# Side-chain swaps in a minibinder for 6-carboxy-5,6,7,8-tetrahydropterin synthase

The target was the enzyme 6-carboxy-5,6,7,8-tetrahydropterin synthase, and the binder was a 92-residue minibinder.

Target sequence: MNYELSQKFYFEAAHTLHREIDAEGSRRVHGHTYHAQIFVRGRPDPSTRMVADLGQLRREIEHVRDQLDHRFLDEVPGLGAPTLEGLCAFIYRSLSRALPNISKVRVERPASGDCCDLDPA

Starting binder: MRVDLSEDRFVRVPPSRPSPYFDAVFVRLDGDFILAFFYSEAEMAELNGIADIETGEVDVYFDPDEREPSEAARREFAAALREIAAAVEAQR

Structure prediction before any mutation:
Amino acid sequence: MNYELSQKFYFEAAHTLHREIDAEGSRRVHGHTYHAQIFVRGRPDPSTRMVADLGQLRREIEHVRDQLDHRFLDEVPGLGAPTLEGLCAFIYRSLSRALPNISKVRVERPASGDCCDLDPA
Amino acid sequence: MRVDLSEDRFVRVPPSRPSPYFDAVFVRLDGDFILAFFYSEAEMAELNGIADIETGEVDVYFDPDEREPSEAARREFAAALREIAAAVEAQR
């Protein structure tokens, strides 16, 4: 049988509006709460009986969360554009080094209801 | 009130009095300004603002593509930002 496990986390962060530039001396940030969910899928390992070590997943999530939470996303190295797609890709790249069976990364903004799912190839 | 802000990240600042709209403001120092936001669960909306530390002028705004926070929530958020800006100015 295949199972899918997941863990949720949230972070608070802000970014500038990329589309238009305010006049010099005026700065506008757009802050959001982001809700994220990481999915791992597979068959349980015969020796551990687990699809994934949720403790390890939790530790890796905290590491990537520390890079995003309470940050100005424009300044996060390696993130690029602070879109939902960009956040999904950044989180996936950060986690997939230690966790090879990630099956989906979801990031959403509850204020708008906008959501992005990354399905790794 | 003492407020220790950072230019590197947003700092969580509780309001000086209880609010039905927010229990904190996330605030970052940017030169002569403070930049602020908070997601209000009560409003299901983001509150965003900027305050000029020297003049005390505050602007509270929202993304037009998102849910508009109520006038009351925006007014209370602006008042909280004025208090934070005044505290920062006094500490300089």
């Amino acid at each position: 049988m295949n199972y899918e496990l997941s863990q949720k986390f949230y972070f608070e962060a802000a970014h500038t509006l990329h589309r238009e530039i305010d006049a010099e001396g005026s700065r506008r940030v757009h802050g959001h709460t982001y809700h994220a969910q990481i999915f791992v899928r597979g068959r349980p390992d015969p020796s551990t009986r687990m699809v994934a070590d949720l403790g390890q997943l939790r530790r890796e999530i905290e590491h990537v969360r520390d890079q995003l939470d309470h940050r100005f996303l424009d300044e996060v190295p390696g993130l690029g554009a602070p879109t939902l797609e960009g956040l999904c890709a950044f989180i996936y790249r950060s986690l997939s080094r230690a966790l090879p069976n990630i099956s989906k990364v979801r990031v959403e903004r509850p204020a708008s209801g906008d959501c992005c799912d990354l399905d790794p190839a | 009130m003492r407020v220790d802000l950072s230019e590197d990240r947003f700092v969580r600042v509780p309001p000086s009095r209880p609010s039905p709209y927010f229990d904190a403001v996330f605030v970052r120092l940017d030169g002569d300004f403070i930049l602020a936001f908070f997601y209000s669960e009560a409003e299901m909306a983001e509150l965003n603002g900027i305050a000029d530390i020297e003049t005390g002028e505050v602007d509270v705004y929202f993304d037009p593509d998102e849910r508009e926070p109520s006038e009351a929530a925006r007014r209370e958020f602006a008042a909280a930002l004025r208090e934070i800006a005044a505290a920062v100015e006094a500490q300089r």

The site spanned the target's strand residues E12–A14 and H30–T33, the loop residues R27–V29 and H70–F72, and a patch around R109–A111. The binder faced it with a sheet and adjoining loops.

Every structure and binding outcome here was computed, not measured. Each step made one or more swaps in the current lead, initially the starting binder, and only improvements were carried forward.

## Step 1. F26V+Y61F+R67Y

Relative to the starting binder, F26V+Y61F+R67Y was predicted to bind better. On the binder's fifth strand, Y61 had hydrogen-bonded to the backbone of target V29. F61, lacking the hydroxyl, lay against V29 instead and stayed against target R28. The smaller V26 largely withdrew from target E12 and H70, while loop position 67 only grazed target A111 before and after. Elsewhere, binder R12 gained a salt bridge to target E12. No swap could be credited alone, and all three entered the current lead.

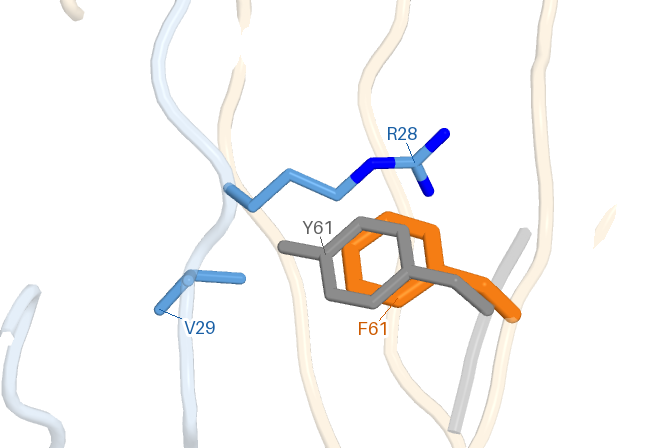
Y61F beside target R28 and V29, with the old side chain gray, the new one orange and target residues blue. Throughout, dashed lines are the polar contacts of just the one model drawn; the description keeps to bonds found in a majority of the models.

## Step 2. F33T

When it came to F33T, predicted binding got worse. Neither side chain at this third-strand position kept a lasting contact with the target, so direct contacts did not explain the result. Binder E46 lost its salt bridge to target R109 and binder F61 left target V29, suggesting an indirect shift in the fit.

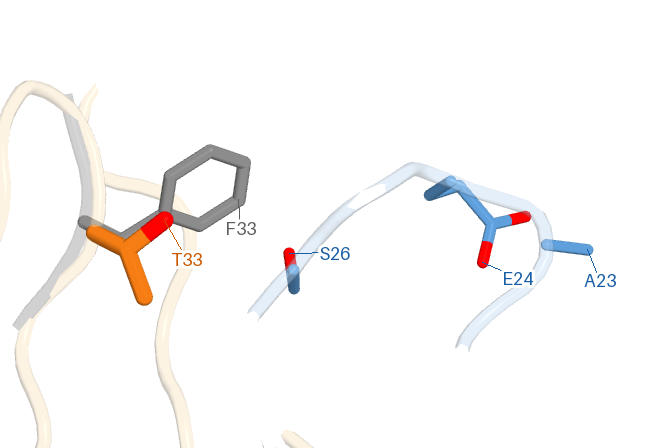
F33T with target A23, E24 and S26.

## Step 3. A36Q

On this prediction, A36Q made binding weaker. Alanine and glutamine, also on the third strand, both merely brushed target V29. The longer, polar side chain found no new partner, and the contacts left the loss unexplained.

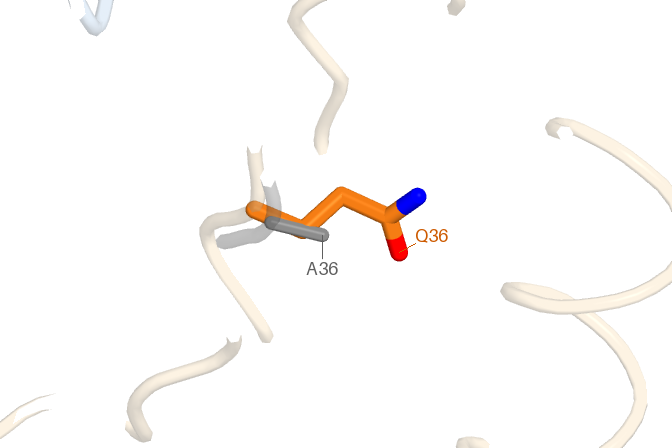
A36Q, with no target residue near enough to be drawn.

## Step 4. F37L

With F37L, the modelled binder gripped the target far worse. F37, on the third strand, had rested against target E12, A13, A14 and G31. With leucine, the binder could not be placed reliably. Alanine and glycine leave the backbone accessible, so this surface probably suited a broad, flat ring better than a branched aliphatic chain.

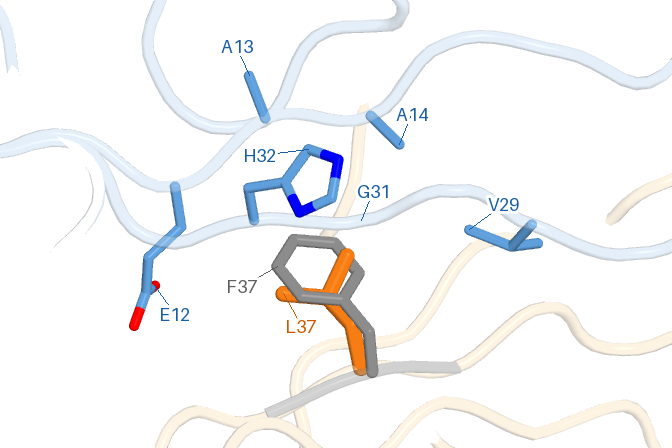
F37L with target E12–A14, V29, G31 and H32.

## Step 5. F10R+G49D+E66N

Relative to the current lead, F10R+G49D+E66N was predicted to bind far worse, and no dependable pose emerged. The binder's loop residue F10 had nestled among target A14, H70, R71 and F72, with backbone hydrogen bonding to H70. Arginine plausibly clashed with this ring-rich patch and the positive R71. However, G49D also added charge near target V29, and E66N removed the acid paired with target R109, so the blame could not be divided.

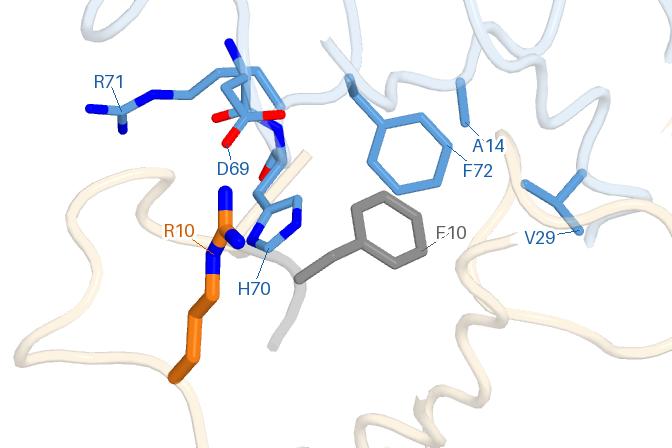
F10R, laid onto the earlier design's pose, with target A14, V29 and D69–F72.

## Step 6. L35V+E46T+F61Y

For L35V+E46T+F61Y, predicted binding stayed about where it was. On the fourth strand, E46 had hydrogen-bonded to target H32 and the T33 backbone and paired with R109; the shorter threonine only leaned on G31. Binder V35 kept target V29 but lost F72, and binder Y61 recovered its hydrogen bond to the V29 backbone. Either the E46 network was dispensable here or the changes offset each other. The current lead was retained.

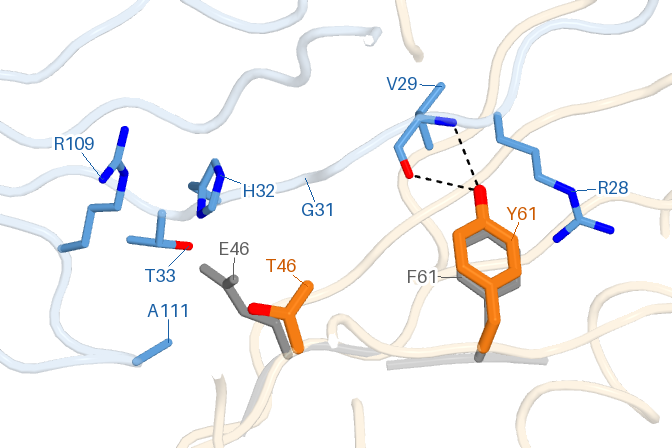
E46T and F61Y with target R28, V29, G31–T33, R109 and A111.

## Step 7. V11A+V26F+N48A

V11A+V26F+N48A was predicted to make binding much weaker. Binder N48, on the fourth strand, had hydrogen-bonded to the backbone of target G31, which an alanine side chain cannot do, although contact with V29 survived. Binder A11 lost a faint touch on target H70, while F26 regained target E12 and H70. The missing hydrogen bond was a plausible cause, though binder R12 also lost its salt bridge.

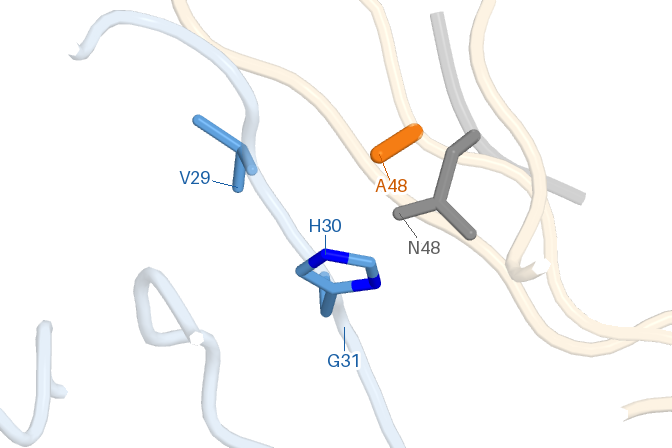
N48A with target V29, H30 and G31.

## Step 8. Y39E

With Y39E, the binder was expected to grip the target better. The third-strand tyrosine had lain against target T33, P110 and A111. Glutamate kept A111, hydrogen-bonded to H32 and the T33 backbone, and formed a salt bridge with R109. A carboxylate apparently suited this cluster of donors and positive charge better than a ring did. This lone swap joined the current lead.

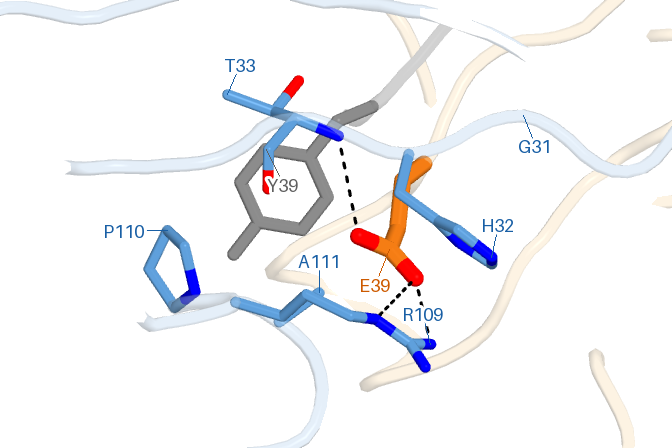
Y39E with target G31–T33 and R109–A111.

## Step 9. F37I

Compared with the current lead, F37I was computed to bind far worse. As with leucine, the ring's contacts with target E12–A14 and G31 gave way to an uncertain pose. Isoleucine is hydrophobic and well suited to strands, so those properties alone seemed unable to replace phenylalanine's shape.

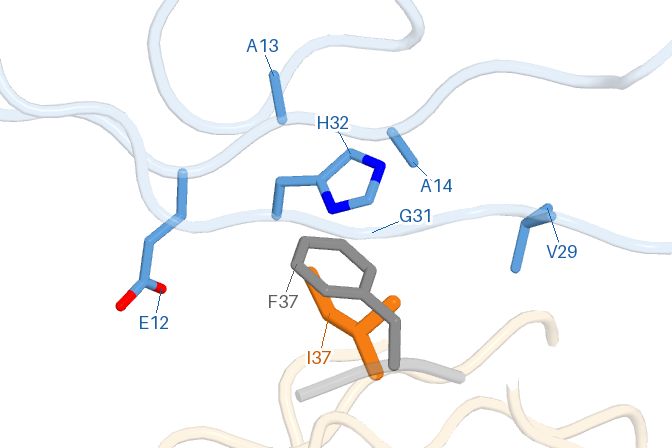
F37I with target E12–A14, V29, G31 and H32.

## Step 10. V26F+F62W+Y67R

When it came to V26F+F62W+Y67R, computed binding got better. On the second strand, V26 had reached only target E12, whereas phenylalanine also reached H70. In the binder's loop, W62 skimmed target H30 as F62 had, and R67 made no persistent contact. Wider coverage at position 26 may have helped, but it was not isolated, and V26F had also been part of the loss in step 7. All three swaps entered the current lead.

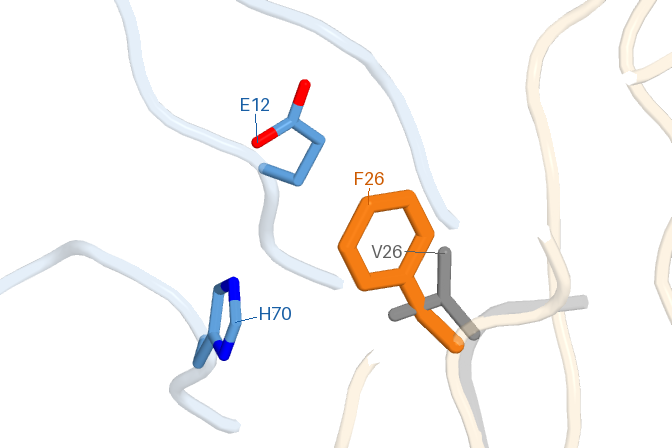
V26F with target E12 and H70.

## Step 11. D8E+F61L+D63N

On this prediction, D8E+F61L+D63N made binding much weaker. Binder F61 had covered target R28, V29 and H30, and leucine held none of them. In the following loop, D63 had touched target L17 and paired with R19; neutral asparagine lost both. Position 8 stayed marginal to target R71. The lost ring, the lost charge or both could have been responsible.

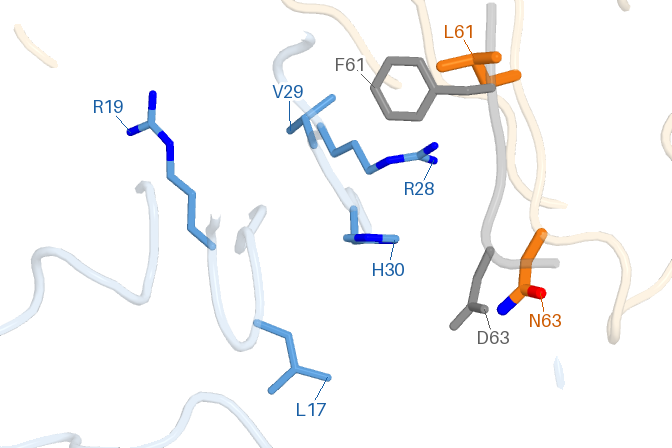
F61L and D63N with target L17, R19 and R28–H30.

## Step 12. M44W+W62S+D63Y

With M44W+W62S+D63Y, the modelled grip on the target was far worse. Binder Y63 traded target L17 and the R19 salt bridge for contact with H30 and a hydrogen bond to the V29 backbone. Binder S62 lost its slight contact with H30, and the bulkier W44 still only grazed target A111. Binder E39 also parted from target R109, so the lost ion pairs may have outweighed the new contacts.

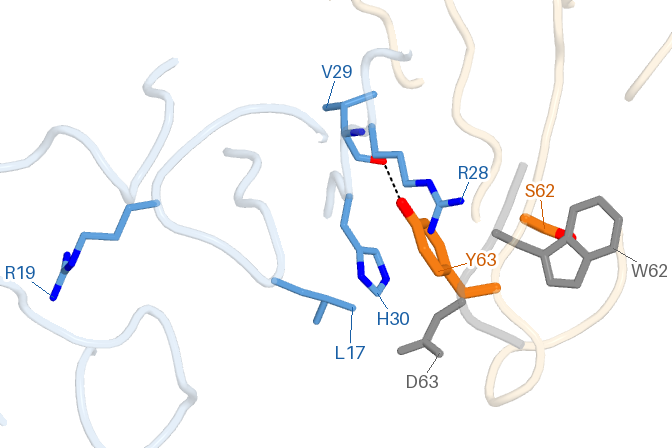
D63Y and W62S with target L17, R19 and R28–H30.

## Step 13. F26L+E39I+F61M

Relative to the current lead, F26L+E39I+F61M was expected to bind far worse. Binder I39 still touched target H32 and T33 but could supply neither glutamate's hydrogen bonds nor its salt bridge to R109. M61, like leucine earlier, left target R28–H30. Binder L26 preserved contact with target E12 and H70, making the other two swaps the likelier causes.

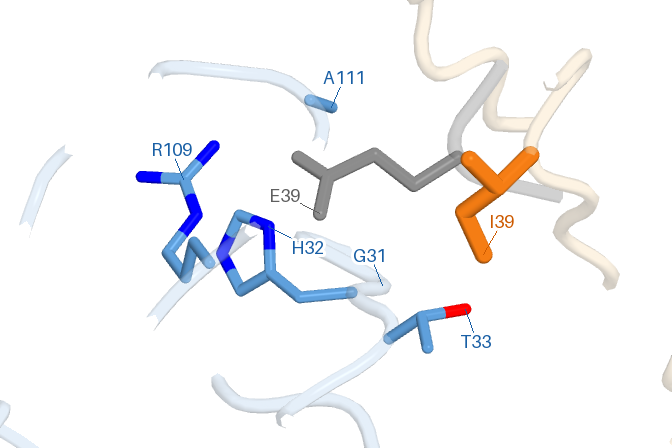
E39I with target G31–T33, R109 and A111.

## Step 14. R9N+F26N+F37K

For R9N+F26N+F37K, predicted binding got much worse, with no trustworthy placement of the binder. Binder R9 had lain against target H70, uncomfortably near the like-charged R71. F26 had covered target E12 and H70, and F37 the E12–A14 and G31 surface. Both rings became polar side chains. Given steps 4 and 9, losing F37 may have been enough on its own.

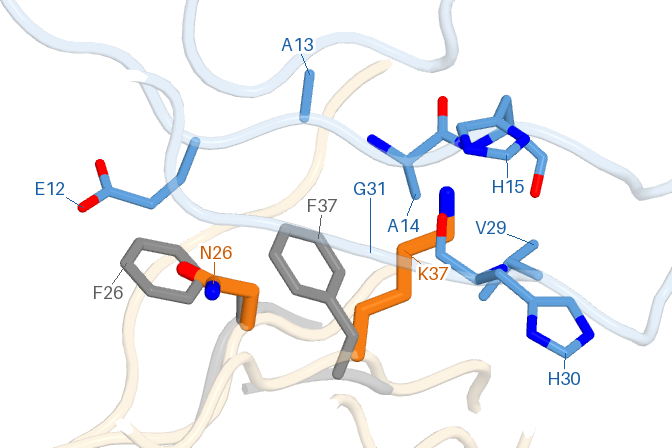
F37K and F26N, laid onto the earlier design's pose, with target E12–H15 and V29–G31.

## Step 15. F37W+D65N+E66Q

F37W+D65N+E66Q was predicted to make binding far weaker. Tryptophan kept phenylalanine's partners and extended to target H32, which binder E39 ceased to contact. In the binder's loop, amides replaced the acids D65 and E66, removing salt bridges to target R19 and R109 respectively. An aromatic at position 37 thus appeared to preserve a pose, but crowding could not be separated from lost charge.

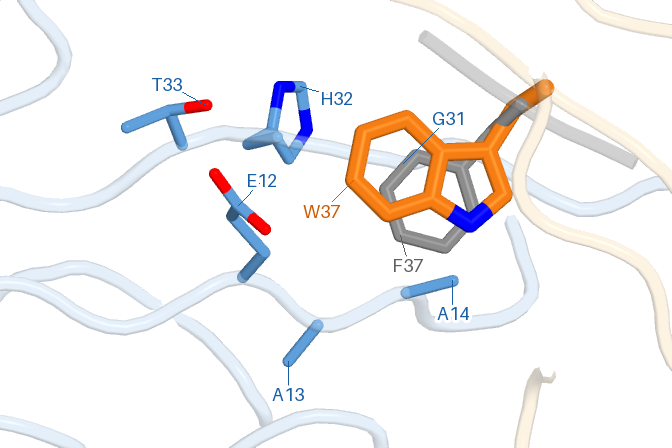
F37W with target E12–A14 and G31–T33.

## Step 16. I50M+D63E+D65S

With I50M+D63E+D65S, the binder was expected to grip far worse. Binder E63 kept target L17 and the R19 salt bridge and added a hydrogen bond to H30. However, S65 lost its pairing with R19, and methionine gave up the contacts that fourth-strand I50 had made with target R27 and R28. Binder E39 also lost target R109. Keeping an acid at position 63 seemed insufficient against these losses.

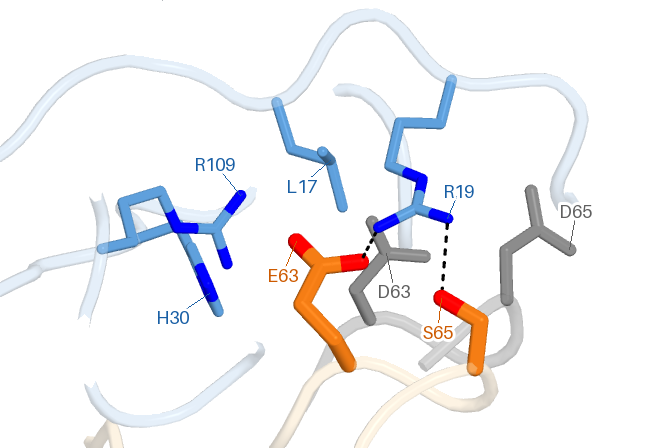
D63E and D65S with target L17, R19, H30 and R109.

## Step 17. F33E+N48G+R75E

Against the current lead, F33E+N48G+R75E was predicted to bind far worse. Binder F33 by now rested against target R27, and glutamate made no lasting contact despite its complementary charge. G48 lost the hydrogen bond to the target's G31 backbone and the contact with H30, and scarcely reached V29. The binder's helical position 75 stayed off the interface. The result echoed steps 2 and 7, without isolating any swap.

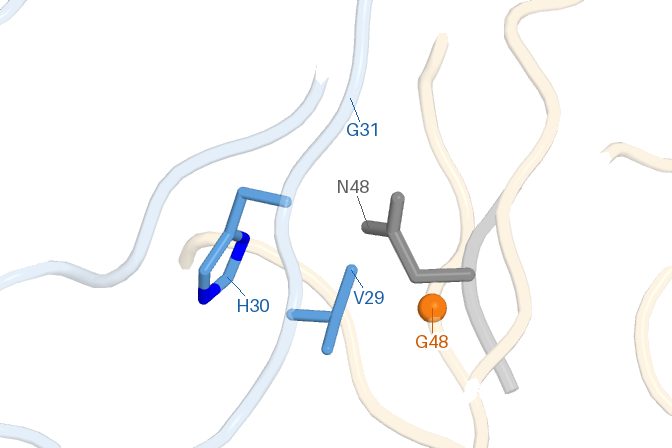
N48G with target V29, H30 and G31.

## What the predictions favored

The best design came from step 10 and differed from the start by Y39E+Y61F+F62W, positions 26 and 67 having reverted. It was predicted to bind far better than the starting binder, with a confidently modelled interface.

Final binder: MRVDLSEDRFVRVPPSRPSPYFDAVFVRLDGDFILAFFESEAEMAELNGIADIETGEVDVFWDPDEREPSEAARREFAAALREIAAAVEAQR

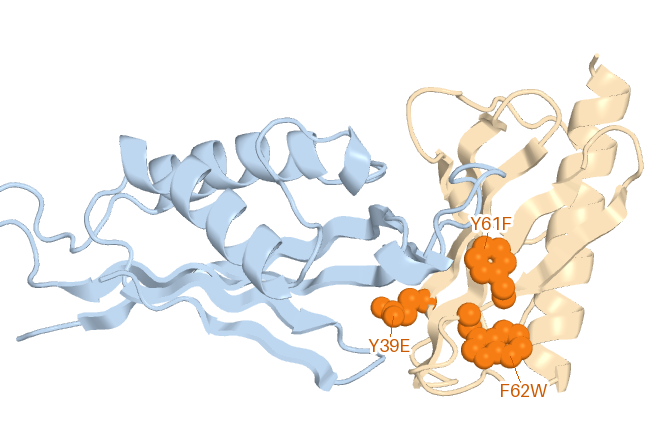
The whole final complex, with the target pale blue, the binder pale orange and side chains that differ from the start as orange spheres.

The clearest predicted preferences came from single swaps. Binder position 37 favored phenylalanine over target E12–A14 and G31, and position 39 favored glutamate facing target H32, T33 and R109. The binder's F33 and A36 were also better left alone, for less obvious reasons.

Combined swaps gave softer evidence. They favored binder F10 in the target's H70–F72 patch, an aromatic at position 61 over target R28–H30, and N48 bonding to the target's G31 backbone. They also supported binder I50 against target R27 and R28, and acids at positions 63, 65 and 66 near target R19 and R109. Positions 26 and 46 appeared more tolerant.

Overall, the predictions favored flat rings on the target's exposed surfaces and carboxylates beside R19 and R109. The changes to avoid were aliphatic replacements at binder positions 37 and 61, stripping the side chain from N48, and neutralizing the interface acids at 39, 63, 65 and 66.